# Substitutions in a minibinder against ribosomal protein eL31

The target was large ribosomal subunit protein eL31 from *Saccharolobus islandicus*.

Target sequence: MKEKDNFEMVINLRKIKTGKRTGRSKRAVKFVRKIVARHFNADKVVIDPLLAKSISKNGNDKVVSKVRVVVSKVGEKIYLVRLAIKSR

Starting minibinder sequence: HGKPLSDEEMDRMMAEMEREVLRAAREKGARGGYQAFRELMNERAKRIIKAAGDDEEALARQLRTAADFFQRLREKLDRLIEELEREANQ

Backbone model:
Amino acid sequence: MKEKDNFEMVINLRKIKTGKRTGRSKRAVKFVRKIVARHFNADKVVIDPLLAKSISKNGNDKVVSKVRVVVSKVGEKIYLVRLAIKSR
Amino acid sequence: HGKPLSDEEMDRMMAEMEREVLRAAREKGARGGYQAFRELMNERAKRIIKAAGDDEEALARQLRTAADFFQRLREKLDRLIEELEREANQ
């Protein structure tokens, strides 16, 4: 069986960095959810709090420009998004 | 009722899933095992989601636990299926 349940992807957050400063980290998390939902045609996407924390590690109004995530299929059209391990 | 699953409930439903998936593989081969895995994974995820309700922290935590369990079970299932197919070729 060759089906995969875990997928790595990189999400570009540059549009969020150049937008309004207020609420920037919340918008970044919402953007990640939107991209994953669209890419996987998901009905529900759950964001791991550690991922949300990683996005705003430099402050609530300073988000990283890119984030590498692991998207885990946990059910039909149900996905969990976690922070990917930076390296091996 | 409208409370996230307890640790005991999580453990019990995952152990049940494991028994059912591995039994399906032994009885029906690879197709049966992977089909059972997919169906039971989906059912467990939905149960976790329904029980958590608006508790987003519990939801994320329990789905992390479930995702890790599903990966380990998938690995066990792969190994069992390889063994069963090897035996069938004798």
């Amino acid at each position: 069986m060759k089906e995969k349940d875990n997928f790595e992807m990189v999400i570009n957050l540059r549009k969020i960095k150049t937008g309004k400063r207020t609420g920037r980290s919340k918008r970044a998390v919402k953007f990640v959810r939107k991209i994953v939902a669209r890419h996987f045609n998901a009905d529900k996407v759950v964001i791991d709090p550690l991922l949300a924390k990683s996005i705003s590690k430099n402050g609530n109004d300073k988000v990283v420009s890119k984030v590498r995530v692991v998207v885990s299929k946990v059910g039909e059209k149900i996905y969990l998004v976690r922070l990917a391990i930076k390296s091996r | 009722h409208g409370k996230p699953l307890s640790d005991e409930e999580m453990d019990r439903m995952m152990a049940e899933m494991e028994r059912e998936v591995l039994r399906a593989a032994r009885e029906k081969g690879a197709r049966g095992g992977y089909q059972a895995f997919r169906e039971l994974m989906n059912e467990r995820a939905k149960r976790i989601i329904k029980a958590a309700g608006d508790d987003e922290e519990a939801l994320a935590r329990q789905l992390r636990t479930a995702a890790d369990f599903f990966q380990r079970l998938r690995e066990k299932l792969d190994r069992l299926i390889e063994e069963l197919e090897r035996e069938a070729n004798q």

All structures and binding effects described here came from computation rather than measurement.

## 1. N42R+A67E+R74Y

N42R+A67E+R74Y was predicted to reduce binding sharply. In the starting parent, N42 (helix 2) hydrogen-bonded to the backbone of target E76. On helix 3, R74 bonded to the target E3 backbone and paired with D5, while A67 grazed target S72, V74 and L80. The variant could not be placed reliably, leaving its contacts unknown, and was discarded.

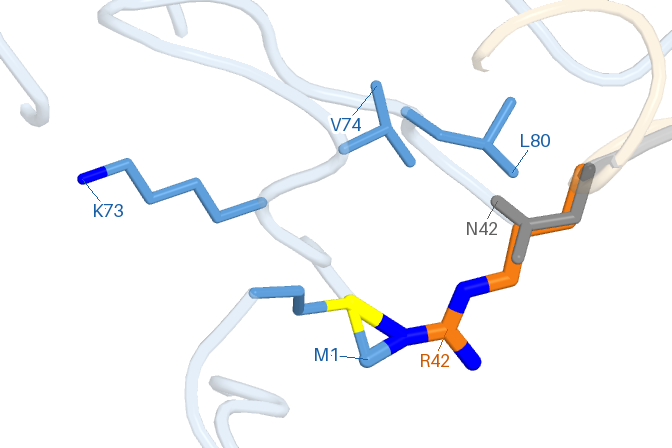
N42R near target M1, K73, V74 and L80, with the parent overlaid on the new pose (old side chain gray, new orange, target residues blue). Each close-up shows one of several predicted models, with close polar atoms joined by dashes; only those that persist from model to model count as bonds in the text.

## 2. Q35K+M41Q+K46L

Predicted binding for Q35K+M41Q+K46L, all on helix 2, was far weaker than for the parent, which was retained. M41 had rested on target V74, K46 had brushed target I78, and Q35 had no stable partner. No dependable pose emerged, although polar glutamine may have suited the nonpolar valine poorly.

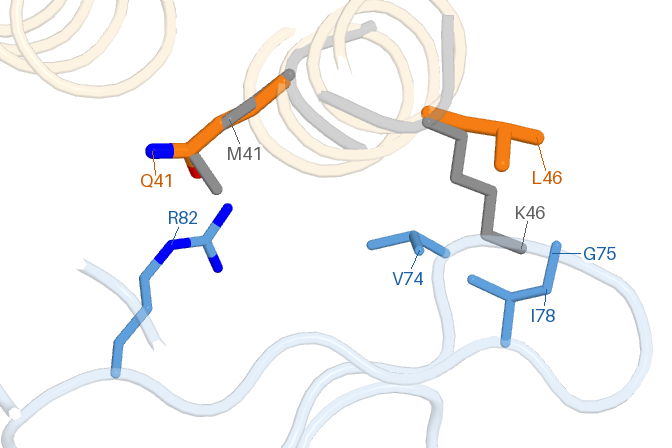
K46L and M41Q near target V74, G75, I78 and R82, with the parent overlaid on the new pose.

## 3. M41R+N42D+R44F

With M41R+N42D+R44F, computed affinity rose, and this helix 2 variant became the parent. R41 kept methionine's contact with target V74 and added a salt bridge to D5, despite the target's nearby positive K73. D42 preserved the bond to the target E76 backbone but lost packing on G75, and position 44 stayed out of contact. Arginine, combining an aliphatic stem with a charged tip, was the likeliest contributor, though it was not tested alone.

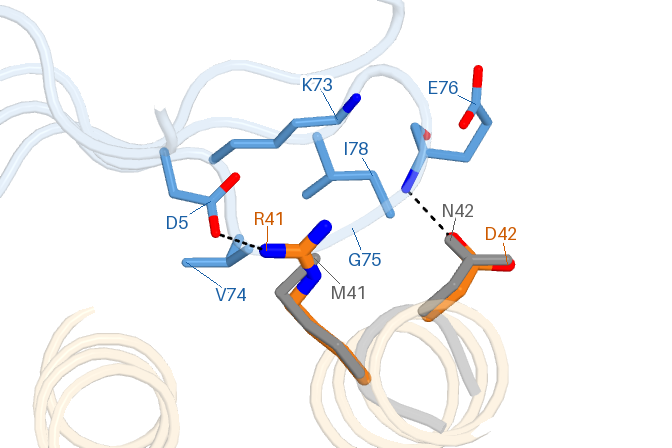
M41R and N42D with target D5, K73, V74, G75 and E76.

## 4. F37N+A45V+F70L

F37N+A45V+F70L was predicted to reduce binding and was not kept. On helix 2, V45 packed against target V74 and I78, where alanine had only grazed V74, and N37 lost a faint contact with target D5. On helix 3, the smaller L70 largely gave up phenylalanine's packing on target V74. The bridge from R41 to target D5 also disappeared, and these losses may have outweighed the gains.

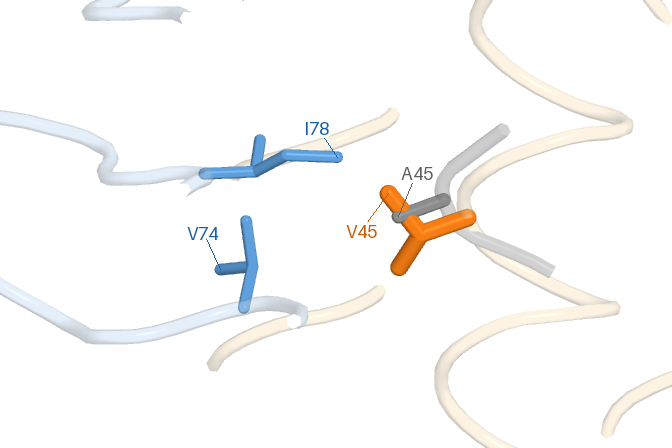
A45V with target V74 and I78.

## 5. D42N+K46L+T65I

Modelled binding for D42N+K46L+T65I appeared slightly stronger, making it the new parent. The restored N42 held target E76 as aspartate had, L46 skimmed target I78 as lysine had, and position 65 (helix 3) remained without a partner. The contacts did not explain the small gain.

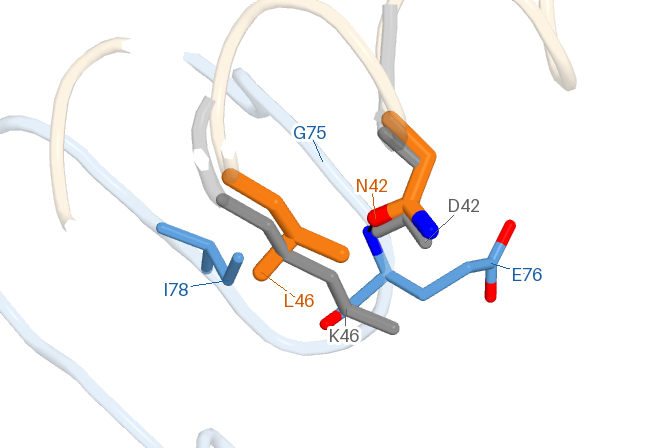
D42N and K46L with target G75, E76 and I78.

## 6. L46F+I49D+A67F

For L46F+I49D+A67F, predicted affinity stayed about level, and the parent stood. D49 (helix 2) traded isoleucine's packing on target I78 for a salt bridge to target K44, and F46 also left I78. The bulky F67 spread over target D5, N6 and S72 to V74. These gains were possibly offset on helix 3, where D68 lost its bridge to target R82, F70 its packing on target V74, and R74 its bond to target E3.

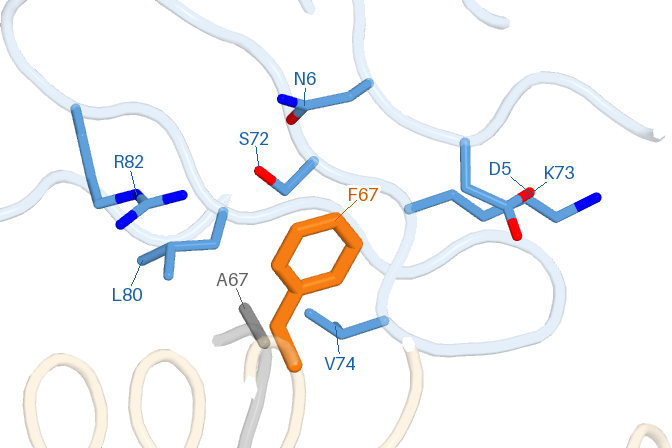
A67F with target D5, N6, S72, K73 and V74.

## 7. R41M+E43R+D68E

R41M+E43R+D68E was predicted to weaken binding greatly and was dropped. M41 lay against target V74 and G75 but could not pair with D5. E68 preserved the salt bridge to target R82, and position 43 (helix 2) had no steady contact either way. Loss of the charge at binder position 41 was thus the most plausible cause, in line with step 3.

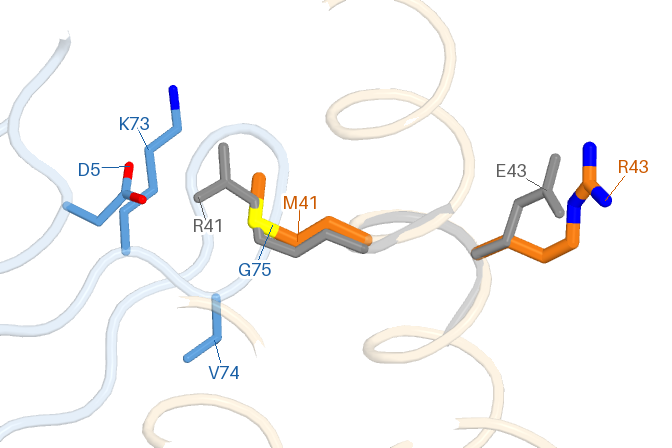
R41M and E43R with target D5, K73, V74 and G75.

## 8. I65T+F69E+R79A

Computed binding strength for I65T+F69E+R79A seemed level with the parent, which was kept. None of these helix 3 positions engaged the target before or after. New contacts elsewhere, from A30 and Y34 to target M1 and from Q71 to target N6, brought no evident benefit.

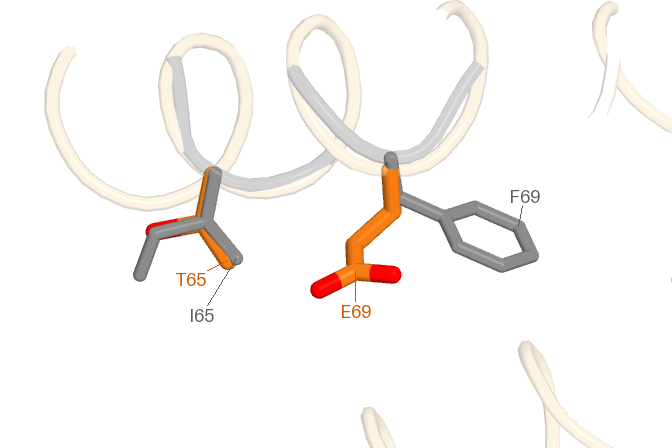
I65T and F69E, with no target residue near enough to draw.

## 9. K28R+F44R+R64A

With K28R+F44R+R64A, expected affinity rose, and the variant became the parent. Positions 28 (helix 1) and 44 (helix 2) had no stable target contact in either form. On helix 3, R64 had bridged to target D48 and pressed against R82, whereas A64 only grazed target L80 and R82. Removing an arginine from beside another positive charge may have repaid the lost bridge, but the substitutions were not separated.

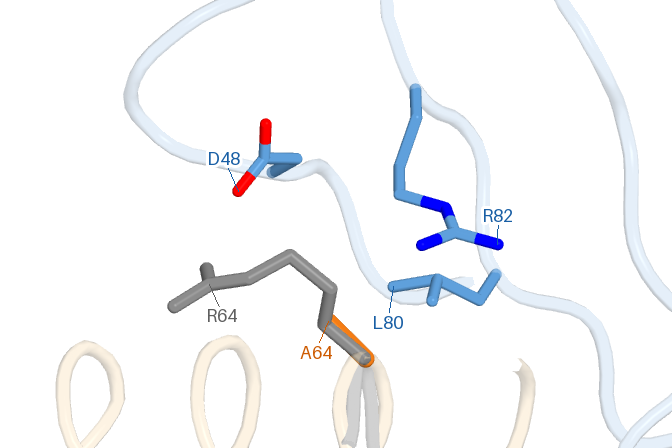
R64A with target D48, L80 and R82.

## 10. F37L+D68W+R74E

The prediction for F37L+D68W+R74E was a large loss of binding, and it was rejected. W68 forfeited the salt bridge to target R82, and L37 no longer brushed target D5. E74 paired with target K2, but gave up the E3 backbone bond and set a negative charge beside D5, arginine's former partner. Poorer charge matching probably contributed.

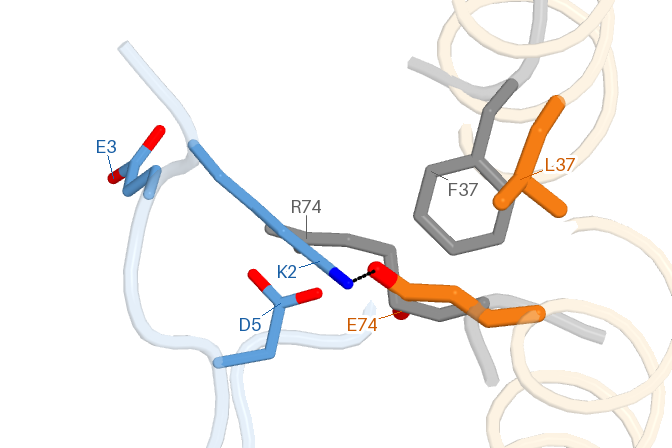
R74E and F37L with target K2, E3 and D5.

## 11. I49W+F70Y+R74Y

Predicted binding for I49W+F70Y+R74Y was weaker, so the parent remained. W49 reached target V46 in addition to K44 and I78, and Y70 stayed on target V74. Y74 retained the bond to the target E3 backbone but, being uncharged, lost the bridge to D5. Binder A60 also came off target P49. The broader packing apparently did not compensate.

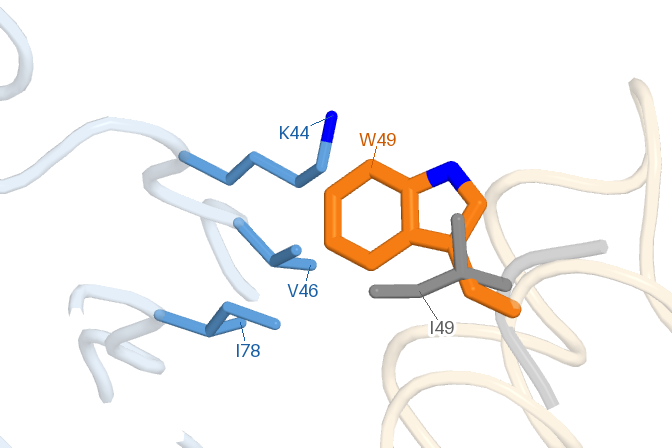
I49W with target K44, V46 and I78.

## 12. R38N+R41M+I49W

For R38N+R41M+I49W, modelled affinity fell steeply, and the variant was set aside. N38 (helix 2) lost only a marginal contact with target E3, while W49 again extended to target V46. M41 covered target V74 and G75 without bridging to D5, as in step 7, reinforcing the inference that the charge of R41 mattered.

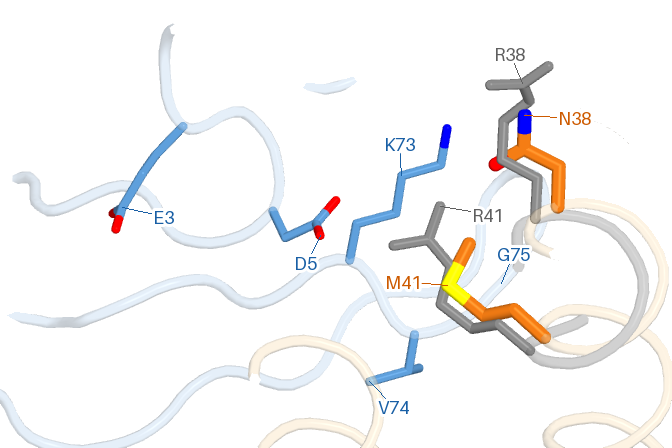
R41M and R38N with target E3, D5, K73, V74 and G75.

## 13. I49W+A60F+A67V

I49W+A60F+A67V was predicted to reduce binding and was not adopted. On helix 3, A60 had touched only target P49, whereas F60 also covered V46 to D48, L80 and R82. V67 settled on target V74, and W49 again added target V46. The contacts offered no clear explanation, though L63 left target V74, so extra bulk may have disturbed the fit.

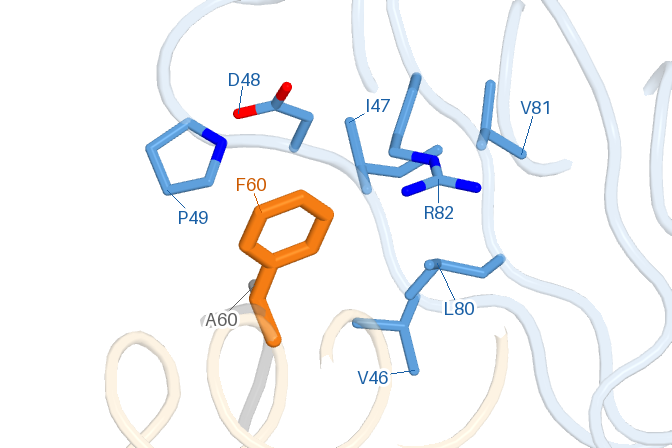
A60F with target V46, I47, D48, P49, L80 and R82.

## 14. L40A+N42H+Q62N

Computed binding for L40A+N42H+Q62N seemed slightly weaker, and the parent was retained. Positions 40 (helix 2) and 62 (helix 3) made no lasting contact. H42 kept asparagine's bond to the target E76 backbone but not its packing on G75. This loss, or those between L63 and target V74 and between R74 and target E3, could account for the small decline.

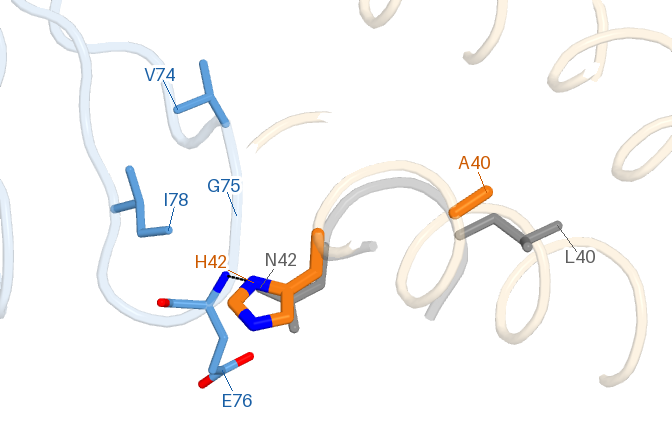
N42H and L40A with target V74, G75, E76 and I78.

## 15. L59F+D68E+R74S

With L59F+D68E+R74S, predicted affinity fell, leaving the parent in place. F59 (helix 3) added target K44 to leucine's contact with V46, and E68 still paired with target R82. The short S74 hydrogen-bonded to target K2 instead of holding E3 and D5. This exchange may have been costly, as may the departure of L63 and F70 from target V74.

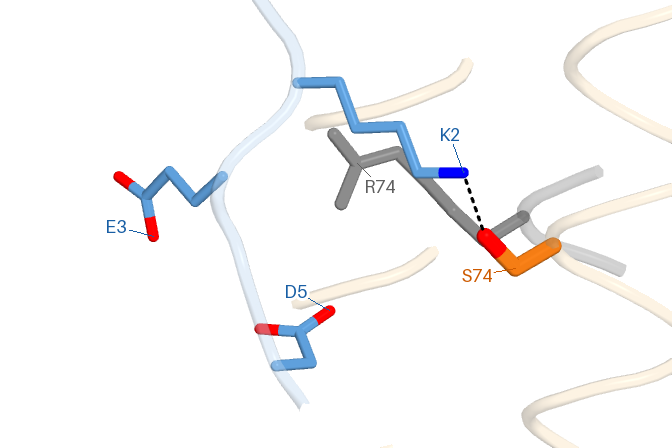
R74S with target K2, E3 and D5.

## 16. R41E+A45T+L63W

R41E+A45T+L63W was predicted to impair binding severely and was discarded. In the parent, R41 bridged to target D5, A45 skirted target V74 and G75, and L63 (helix 3) sat on target V46 and V74. The variant had no trustworthy pose, so repulsion between E41 and target D5, or crowding by T45 and W63, remained conjecture.

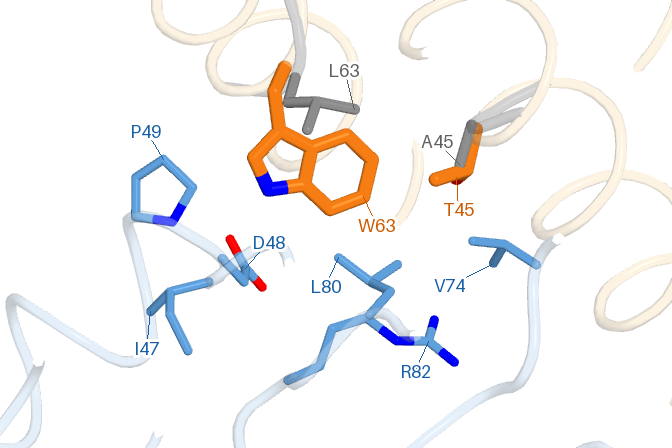
L63W and A45T near target D48, P49, V74, L80 and R82, with the parent overlaid on the new pose.

## 17. N42W+A45Q+R74K

Expected binding for N42W+A45Q+R74K was far below that of the parent, which was kept. The binder shifted on the target. W42 lay on target V74 and G75 without the E76 backbone bond, and Q45 packed against target V74 while R41 left it. K74, although still positive, lost target E3 and D5. The larger helix 2 residues may have displaced the binder, or lysine may have lacked arginine's reach.

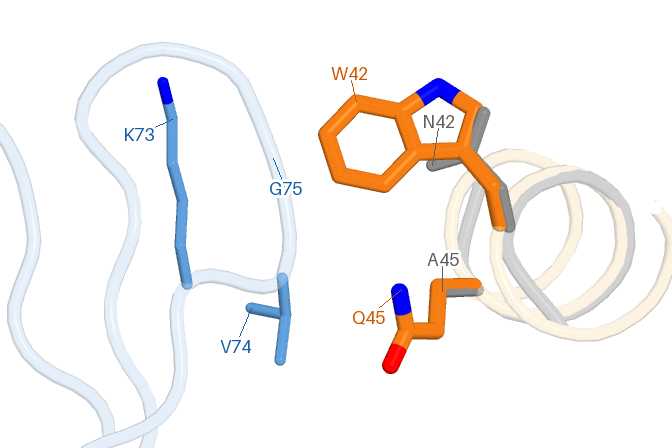
N42W and A45Q near target K73, V74 and G75, with the parent overlaid on the new pose.

## Final design and target preferences

The best design was that of step 9, which differed from the start by K28R+M41R+K46L+R64A+T65I. It was predicted to bind far better than the starting design, with a confidently modelled interface.

Final sequence: HGKPLSDEEMDRMMAEMEREVLRAARERGARGGYQAFRELRNERALRIIKAAGDDEEALARQLAIAADFFQRLREKLDRLIEELEREANQ

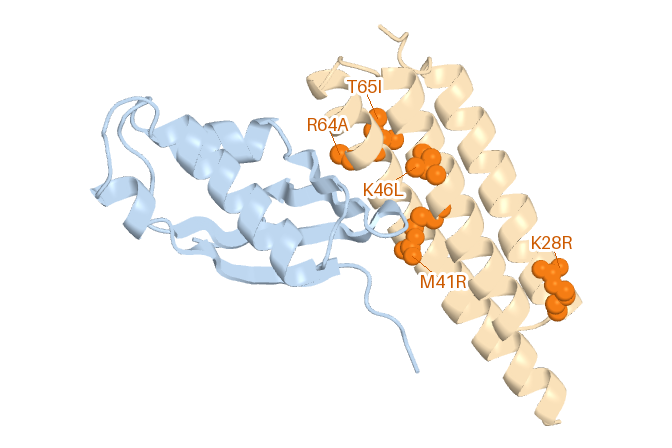
The final complex, with the target pale blue, the binder pale orange and side chains that differ from the start as orange spheres.

The predictions favored a nonpolar center on binder helices 2 and 3: I49 on target K44 and I78, L59 and L63 on target V46, L63 and F70 on target V74, and a small A60 on target P49. Around it, they favored arginine at binder positions 41 and 74, both paired with target D5, with R74 also bonding to the target E3 backbone. A compact polar residue such as N42 suited the target E76 backbone. Near target R82, the preferred design had acidic D68 and alanine rather than arginine at 64, although the D68 bridge was lost without net cost in step 6.

Because substitutions came in groups, these preferences remained inferences. The predictions argued most consistently against replacing binder R41 or R74, enlarging A45 and placing tryptophan at 49. Large aromatic residues at 42, 59, 60, 63 or 68 likewise appeared only in variants predicted to bind more weakly, even where they touched more of the target.